The starting design is a 119-residue nanobody, and its target is an SRPBCC domain-containing protein from Nisaea.

Target: MTLTFLKSPRGADPVVVEGRFKVPPERLFRAWTTPEDLLNWFGGDNMLETAKVDLRTGGSWHFTFEEKDGTRDVLHGEYLEVEAPSRLVFSWRHHKLTEAGRGEDTPASEVTLTFEADGEETFMRLVHRHVESEGSRSNIGGGWEASFSKIRALVEETATETAPLETA

Starting design: EVQLVESGGGLVQAGGSLRLSCAASGFTPGVKSNGWYRQAPGKQRVVVASISRRGRTFYANSVKGRFTISRDNAKNTVYLQMNSLKPEDTAVYYCARKDTEGWYFFQSWGQGTQVTVSS

A model of the two together, with the target as the first chain:
């Protein structure tokens, strides 16, 4: 049994992940662009330690995961297109950060996100291309699939929006 | 090869409690992030709760305040305490575990345990 967001074969190029969400496009766009939301859903069960976002074309984004031994994985890139609330395109690089310094970046890959309104739902589609190795594509596909499950849990099942429900 | 075994499911009346366990064996040392997921009939599997390597927790809004994820690293076991259960919590519950480092990750899954909440 799978999460069913991943639509491309595991390891294929490009990686394609998509799903329908019972929220408007603006809510999904916010989930992808707000550090507080990103800290809660990005990366599946191993959540981000830090998230920085300069949301503009040419702006940068920079996310870290803490690893064992104080090593960090750093994911980072540049926003190539920012069209709220329907489209987001960004480059993607990864390196390790250790006591010895910054490791070498991966070659840049590219993520395209689209959000299409359909009544009270939104169809979200992610295409991640130019990831060079089959192993990396397989891992990235699993990561996006787990992340889509958390996005759904974050956005669709809202806790009480008002604090007052002490009453029956 | 990582093997995950869920236990603790069953039938319970609304308002009741269950504690799910997920024991892991045969794993390589690494990041030990864990998650609980559920799949209701005719629906996709969705995350219920997560716990990161450093112990930071996430809960789906539908279970916040009612469910608690916890982990005993010495026993390689993750738990889900489910209180104030509702009929909509009826699902097969799966545990997941990530042992590899970094954002690139592969999750291992258990075979699932049925939780049924009667009204």
């Amino acid at each position: 049994m799978t999460l069913t967001f991943l639509k491309s074969p595991r390891g294929a190029d490009p990686v394609v992940v998509e799903g329908r969400f019972k929220v408007p496009p603006e809510r999904l766009f916010r989930a992808w662009t707000t550090p507080e939301d990103l800290l809660n859903w990005f990366g599946g069960d191993n959540m981000l330690e830090t998230a920085k976002v300069d949301l503009r074309t040419g702006g940068s984004w920079h996310f870290t995961f803490e690893e064992k031994d104080g090593t960090r994985d750093v994911l980072h890139g540049e926003y190539l297109e920012v069209e709220a609330p329907s489209r987001l395109v960004f480059s993607w690089r990864h390196h390790k950060l250790t006591e010895a310094g910054r490791g070498e970046d991966t070659p840049a890959s590219e993520v395209t996100l689209t959000f299409e309104a359909d009544g009270e739902e939104t169809f979200m589609r992610l295409v991640h291309r130019h990831v060079e190795s089959e192993g990396s594509r397989s891992n990235i596909g699993g990561g996006w699939e787990a992340s889509f499950s958390k996005i759904r849990a974050l956005v669709e099942e809202t806790a009480t929006e008002t604090a007052p429900l002490e009453t029956a | 090869e990582v093997q995950l075994v869920e236990s603790g499911g069953g039938l319970v009346q609304a308002g009741g409690s269950l504690r799910l366990s997920c024991a892991a064996s045969g794993f390589t040392p690494g990041v030990k992030s864990n998650g609980w997921y559920r799949q209701a009939p005719g629906k996709q599997r969705v995350v219920v709760a997560s716990i990161s390597r450093r112990g930071r927790t996430f809960y789906a809004n539908s279970v916040k305040g009612r469910f608690t994820i916890s982990r005993d690293n010495a026993k390689n076991t993750v738990y889900l305490q489910m209180n104030s259960l509702k009929p909509e919590d009826t699902a097969v519950y799966y545990c997941a575990r990530k042992d590899t480092e970094g954002w690139y990750f592969f999750q291992s899954w258990g075979q699932g345990t049925q939780v049924t909440v009667s009204s």

Residues are numbered sequentially along each chain, without an antibody numbering scheme. Every structure and outcome here is computed from predicted complexes, and none is measured.

From the nanobody's CDR3 loop, W103 sits in a largely hydrophobic pocket formed by target F42, F65, W92, G143 and W144. In CDR2, R54 forms a salt bridge with target E66, R56 hydrogen-bonds to the backbone of target L39, and F58 rests against target N40, K150 and A153. CDR1 meets target D45 through S33, while the framework lies along a target helix, from S149 to E157.

Each step modifies the template, meaning the best design so far, and every change is in the binder.

The first step introduces N34H and R56Y, which together are predicted to loosen binding greatly. The variant has no reliable placement on the target. Binder N34 has no steady contact to lose, whereas R56 bonds to the backbone of target L39 and leans on target M47. Tyrosine may be unable to reproduce that grip, though either change could be responsible.

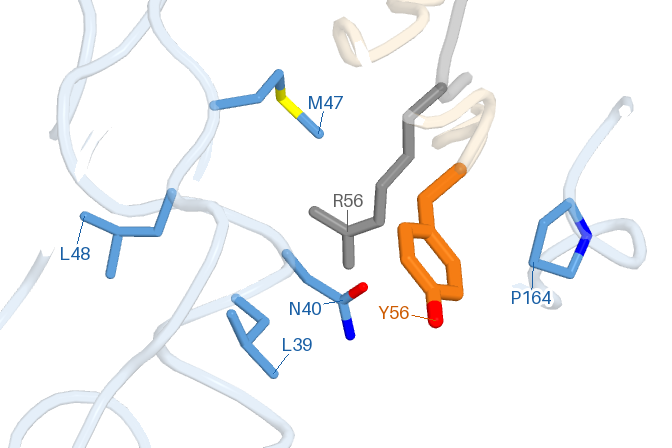
R56Y, with the old side chain in gray, the new one in orange, and target L39, N40, M47, L48 and P164 in blue. In every panel, a dashed line is a polar contact in that particular model; the text follows the consensus of the predictions, so the two can differ.

Next come F58M and E101R. Versus the template, this pair is expected to bind far worse, and its position is uncertain. Methionine removes the flat ring that meets target N40, K150 and A153, while arginine reverses a charge that grazes target K68. Either lost packing or repulsion could explain the result.

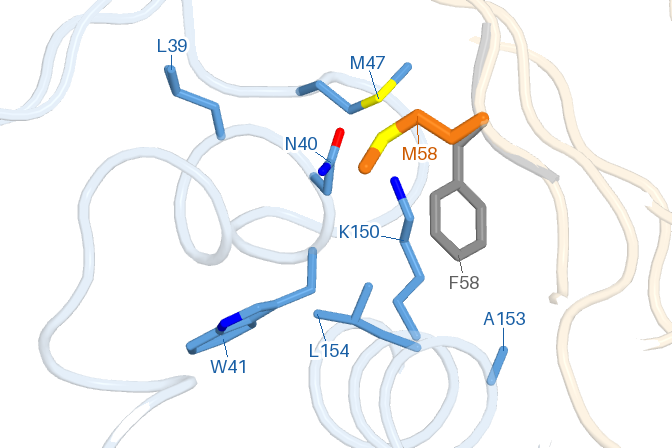
F58M, laid onto the earlier design's pose, with target L39, N40, W41, M47, K150, A153 and L154.

With F58K alone, predicted affinity is far lower than the template's, and no convincing complex emerges. Lysine gives up the aromatic ring and would bring a positive charge near target K150. Since methionine also appears in a poor variant, the ring itself may matter.

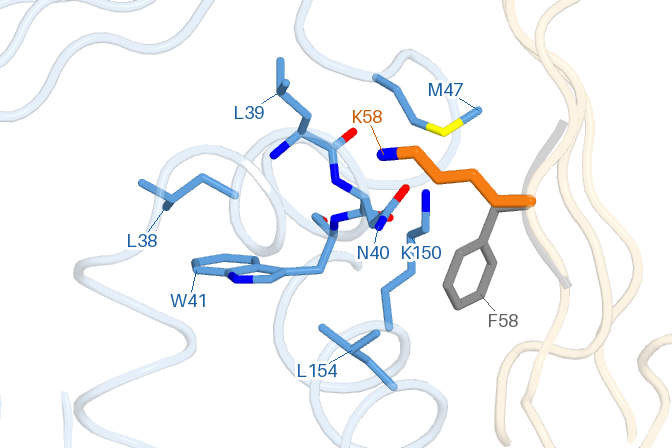
F58K, laid onto the earlier design's pose, with target L38, L39, N40, W41, M47, K150 and L154.

Engineered into the template, R54P sharply weakens modelled binding, leaving the nanobody without a dependable pose. Proline cannot keep arginine's salt bridge to target E66. It also restricts the backbone, so a distorted CDR2 could matter as much as the missing charge.

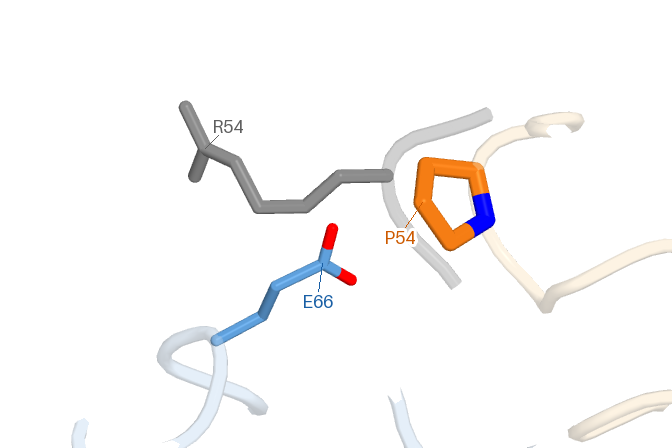
R54P beside target E66.

Versus the template, W103F is predicted to bind better. Phenylalanine keeps tryptophan's contacts with target F42, F65, W92, G143 and W144, and adds target G43, L75 and I140. The smaller ring seems to settle more comfortably into this nonpolar pocket, a reminder that fit can count for more than size.

Elsewhere, binder R53 gains a salt bridge to target E67 and binder K98 meets target N46, although binder E101 now approaches the like charge of target D73. The W103F variant becomes the template.

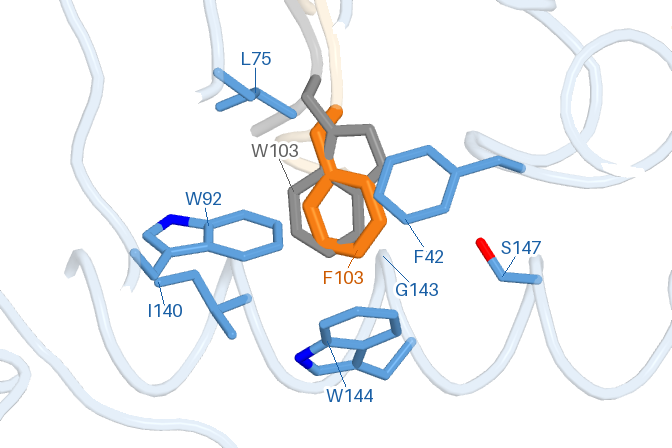
W103F among target F42, L75, W92, I140, G143, W144 and S147.

The next variant carries S52M and G102V, and its computed affinity is far lower, with no trustworthy placement. In the template, binder S52 touches target M47, and the backbone of binder G102 hydrogen-bonds to target E67. Methionine may crowd the first contact, or valine may forbid a loop shape that glycine allows beside the pocket.

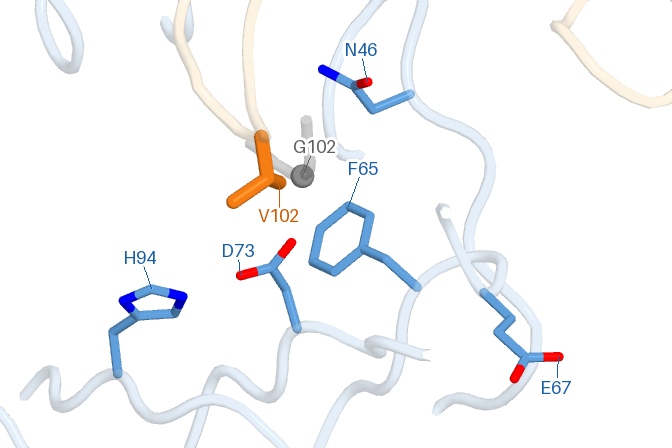
G102V with target N46, F65, E67, D73 and H94.

Building in G35R and E101L is predicted to loosen binding severely, and the pose becomes unreliable. Binder G35 only skims target D45, but there may be no room there for arginine. Binder E101 sits among mixed charges, close to acidic target E67 and D73 and salt-bridged to target K68 and K96. Leucine would remove the attraction along with the repulsion.

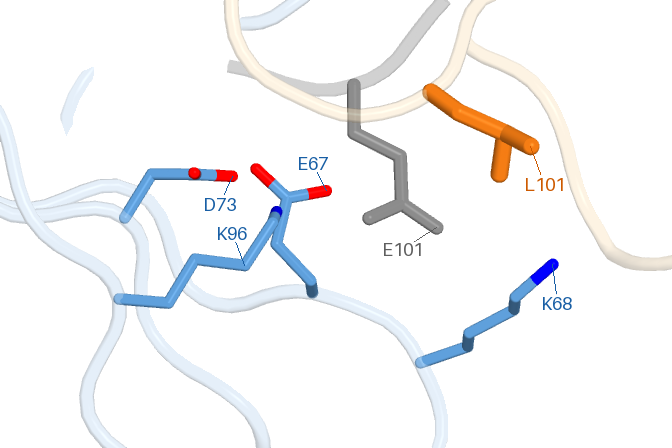
E101L, laid onto the earlier design's pose, with target E67, K68, D73 and K96.

Compared with the template, S52Q with R56L is expected to bind far worse, and no clear complex is predicted. Both original residues touch target M47, and R56 now hydrogen-bonds to the backbones of target L39 and L48. Leucine's side chain cannot donate such bonds, and glutamine may be too long for the neighbouring site.

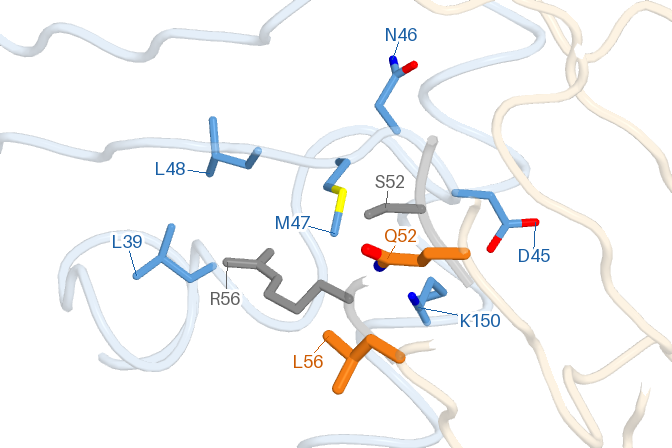
S52Q and R56L with target L39, D45, N46, M47, L48 and K150.

For R56E with K98R, modelled affinity is far lower and the placement again uncertain. Glutamate cannot donate hydrogen bonds to the target backbone, while K98R enlarges a residue resting on target N46. Every replacement of binder R56 so far has fared badly, which suggests the arginine matters, although each came with a second change.

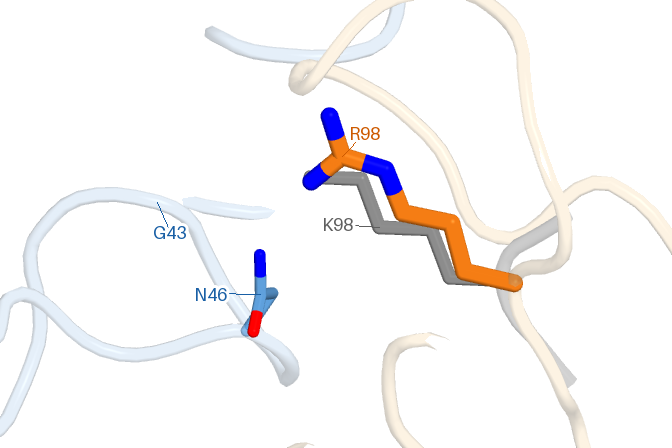
K98R, laid onto the earlier design's pose, with target G43 and N46.

Engineered into the template, S52N and F105Y tighten predicted binding. Asparagine keeps serine's contact with target M47, reaches target N46, and hydrogen-bonds to target E49 and the M47 backbone. A short polar side chain may suit this spot better than the longer methionine or glutamine.

Tyrosine retains phenylalanine's backbone bond to target N139 and its contacts with target G142, G143 and A146, small helix residues that leave room for a ring. Elsewhere, binder S33 and S50 gain hydrogen bonds to target N46 and K150, respectively, while some contacts lapse, including binder G102's bond to target E67. Neither change can be credited alone, and both enter the template.

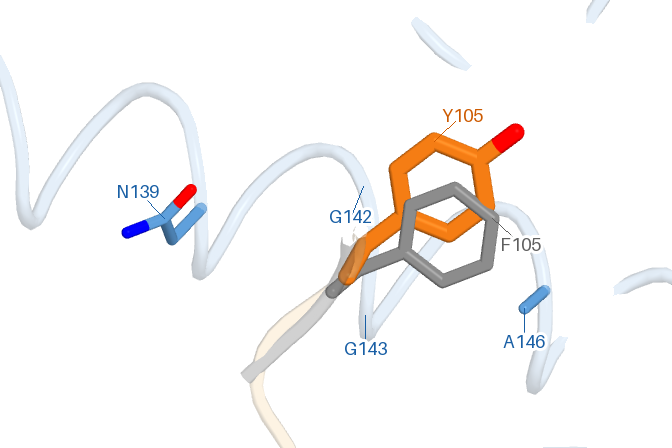
F105Y with target N139, G142, G143 and A146.

Versus this template, N34M with E101T is predicted to bind about equally well. Binder position 34 only brushes target D45 either way. Threonine keeps the contact with target E67 and replaces repulsion from target D73 with a hydrogen bond, but gives up the salt bridge to target K96. Binder S50 also loses its bond to target K150. Gains and losses may cancel, and the template stays as it is.

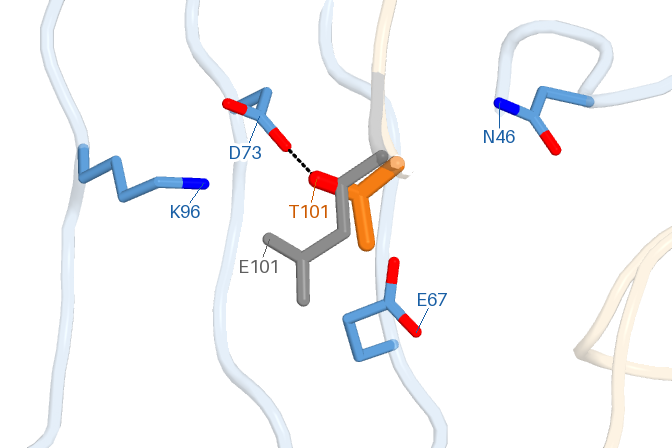
E101T with target N46, E67, D73 and K96.

With I51K and R54Y, expected affinity is far lower, and the nanobody cannot be placed with confidence. Binder I51 has only glancing contact with target D45 and M47, though this position usually supports a nanobody's core, where lysine is unwelcome. Tyrosine at 54, like proline earlier, cannot supply the salt bridge to target E66.

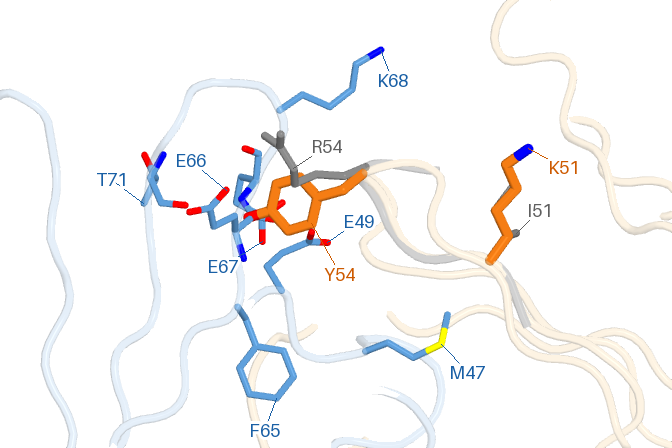
R54Y and I51K, laid onto the earlier design's pose, with target M47, E49, F65, E66, E67, K68 and T71.

Introducing S33V and S50R greatly loosens computed binding and leaves no reliable pose. Binder S33 hydrogen-bonds to target N46 and the D45 backbone, while binder S50 bonds to target D45 and K150. Valine lacks the hydroxyl, and arginine may simply be too large, however attractive a nearby aspartate looks.

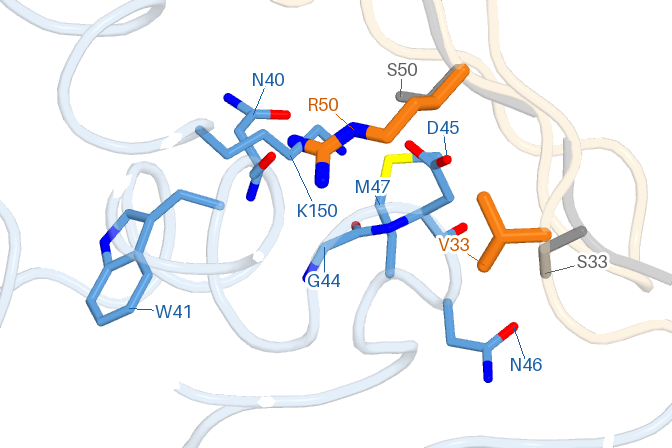
S50R and S33V, laid onto the earlier design's pose, with target N40, W41, G44, D45, N46, M47 and K150.

Against the template, K32D with Y104E is predicted to bind better. Where binder K32 has no steady partner, aspartate forms a salt bridge with target K68. Glutamate at 104 keeps tyrosine's contacts with target N139 and I140 and adds a hydrogen bond to target S136.

The backbone of binder P29 also bonds to target K68, and framework residues Y37 and R45 meet target L3 and M1, respectively, although binder S50 loses its bond to target K150. Each new acid finds a suitable partner, so either or both may help. Both are carried forward.

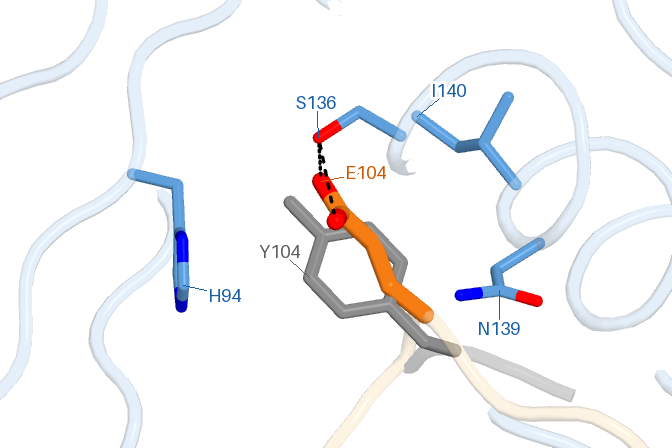
Y104E with target H94, S136, N139 and I140.

The variant with V31D and T100W has lower predicted affinity than this new template. Binder position 31 only grazes target K68 before and after. Position 100 goes from no steady contact to a faint one with target N139, and binder P29 loses its backbone bond to target K68. That loss may contribute, but this step cannot say which change causes it.

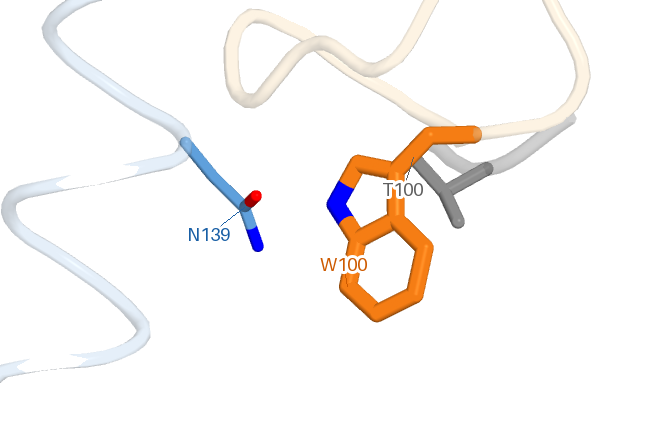
T100W beside target N139.

Put into the template, R53Y and Q107K weaken modelled binding by a large margin. Tyrosine keeps arginine's contacts with target E67 and K68, adds target N46, and bonds to the backbones of target E66 and E67. Lysine, however, loses glutamine's hydrogen bond to target D45 and makes no salt bridge in return.

Binder Y37 also loses its packing against target L3 and D45, and binder P29 its bond to target K68. Disruption around D45 may outweigh the gains, though the contacts do not clearly explain so large a drop.

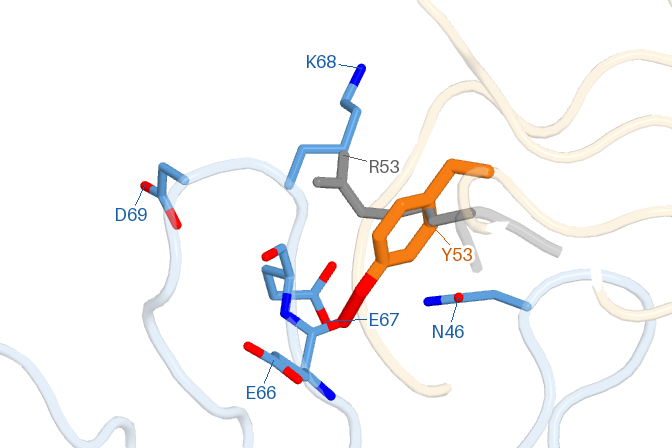
R53Y with target N46, E66, E67, K68 and D69.

Versus the template, T100W alone is expected to bind worse. Tryptophan again only skims target N139, and binder P29 again loses its bond to target K68, even as binder R53 gains one to the backbone of target E66. The setback therefore does not require V31D. The bulky ring may shift the loops while offering little contact of its own.

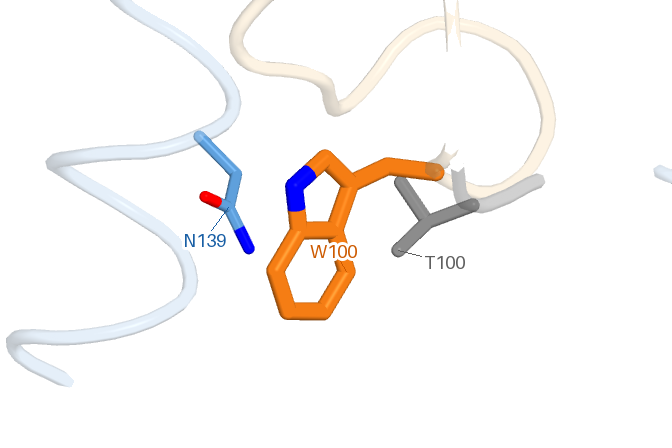
T100W with target N139.

The best design overall carries K32D, S52N, W103F, Y104E and F105Y. It is predicted to bind far better than the start, with moderate confidence in its modelled interface.

Final design: EVQLVESGGGLVQAGGSLRLSCAASGFTPGVDSNGWYRQAPGKQRVVVASINRRGRTFYANSVKGRFTISRDNAKNTVYLQMNSLKPEDTAVYYCARKDTEGFEYFQSWGQGTQVTVSS

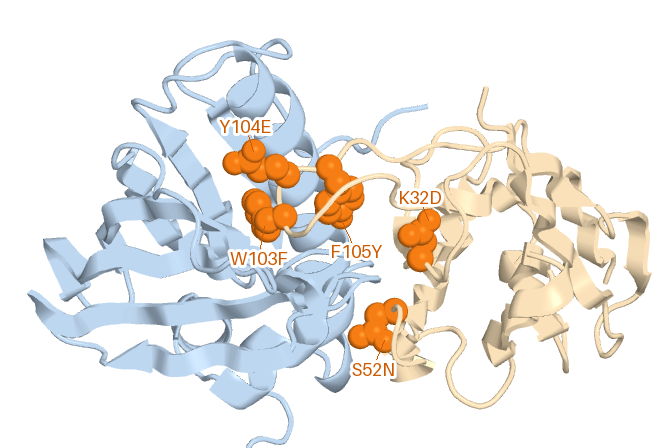
The whole final complex, with the target in pale blue, the binder in pale orange and the side chains that differ from the start as orange spheres.

The predictions favor a compact aromatic anchor surrounded by well-matched polar contacts. Phenylalanine at binder position 103 suits the target pocket around F42, F65, W92 and W144, and is the only gain traced to a single change. Beside it, the favored design has glycine at 102, glutamate at 104 facing target S136, and tyrosine at 105 against target G143 and A146.

Along the target's D45 to M47 loop, the predictions favor modest, neutral polar side chains: binder S33, S50, N52 and Q107. Nearby, binder R56 supplies hydrogen bonds to the target backbone, and binder F58 lays a ring against target K150 and A153. Opposite charges pair binder R54 with target E66 and binder D32 with target K68. Much of this rests on paired changes, so individual preferences remain tentative.

Binder positions 34 and 101 tolerate methionine and threonine together. The predictions argue against proline at 54, lysine at 58 and tryptophan at 100 and, less directly, against replacing R56 or crowding the target's D45 loop with long side chains at binder positions 35, 50 and 52.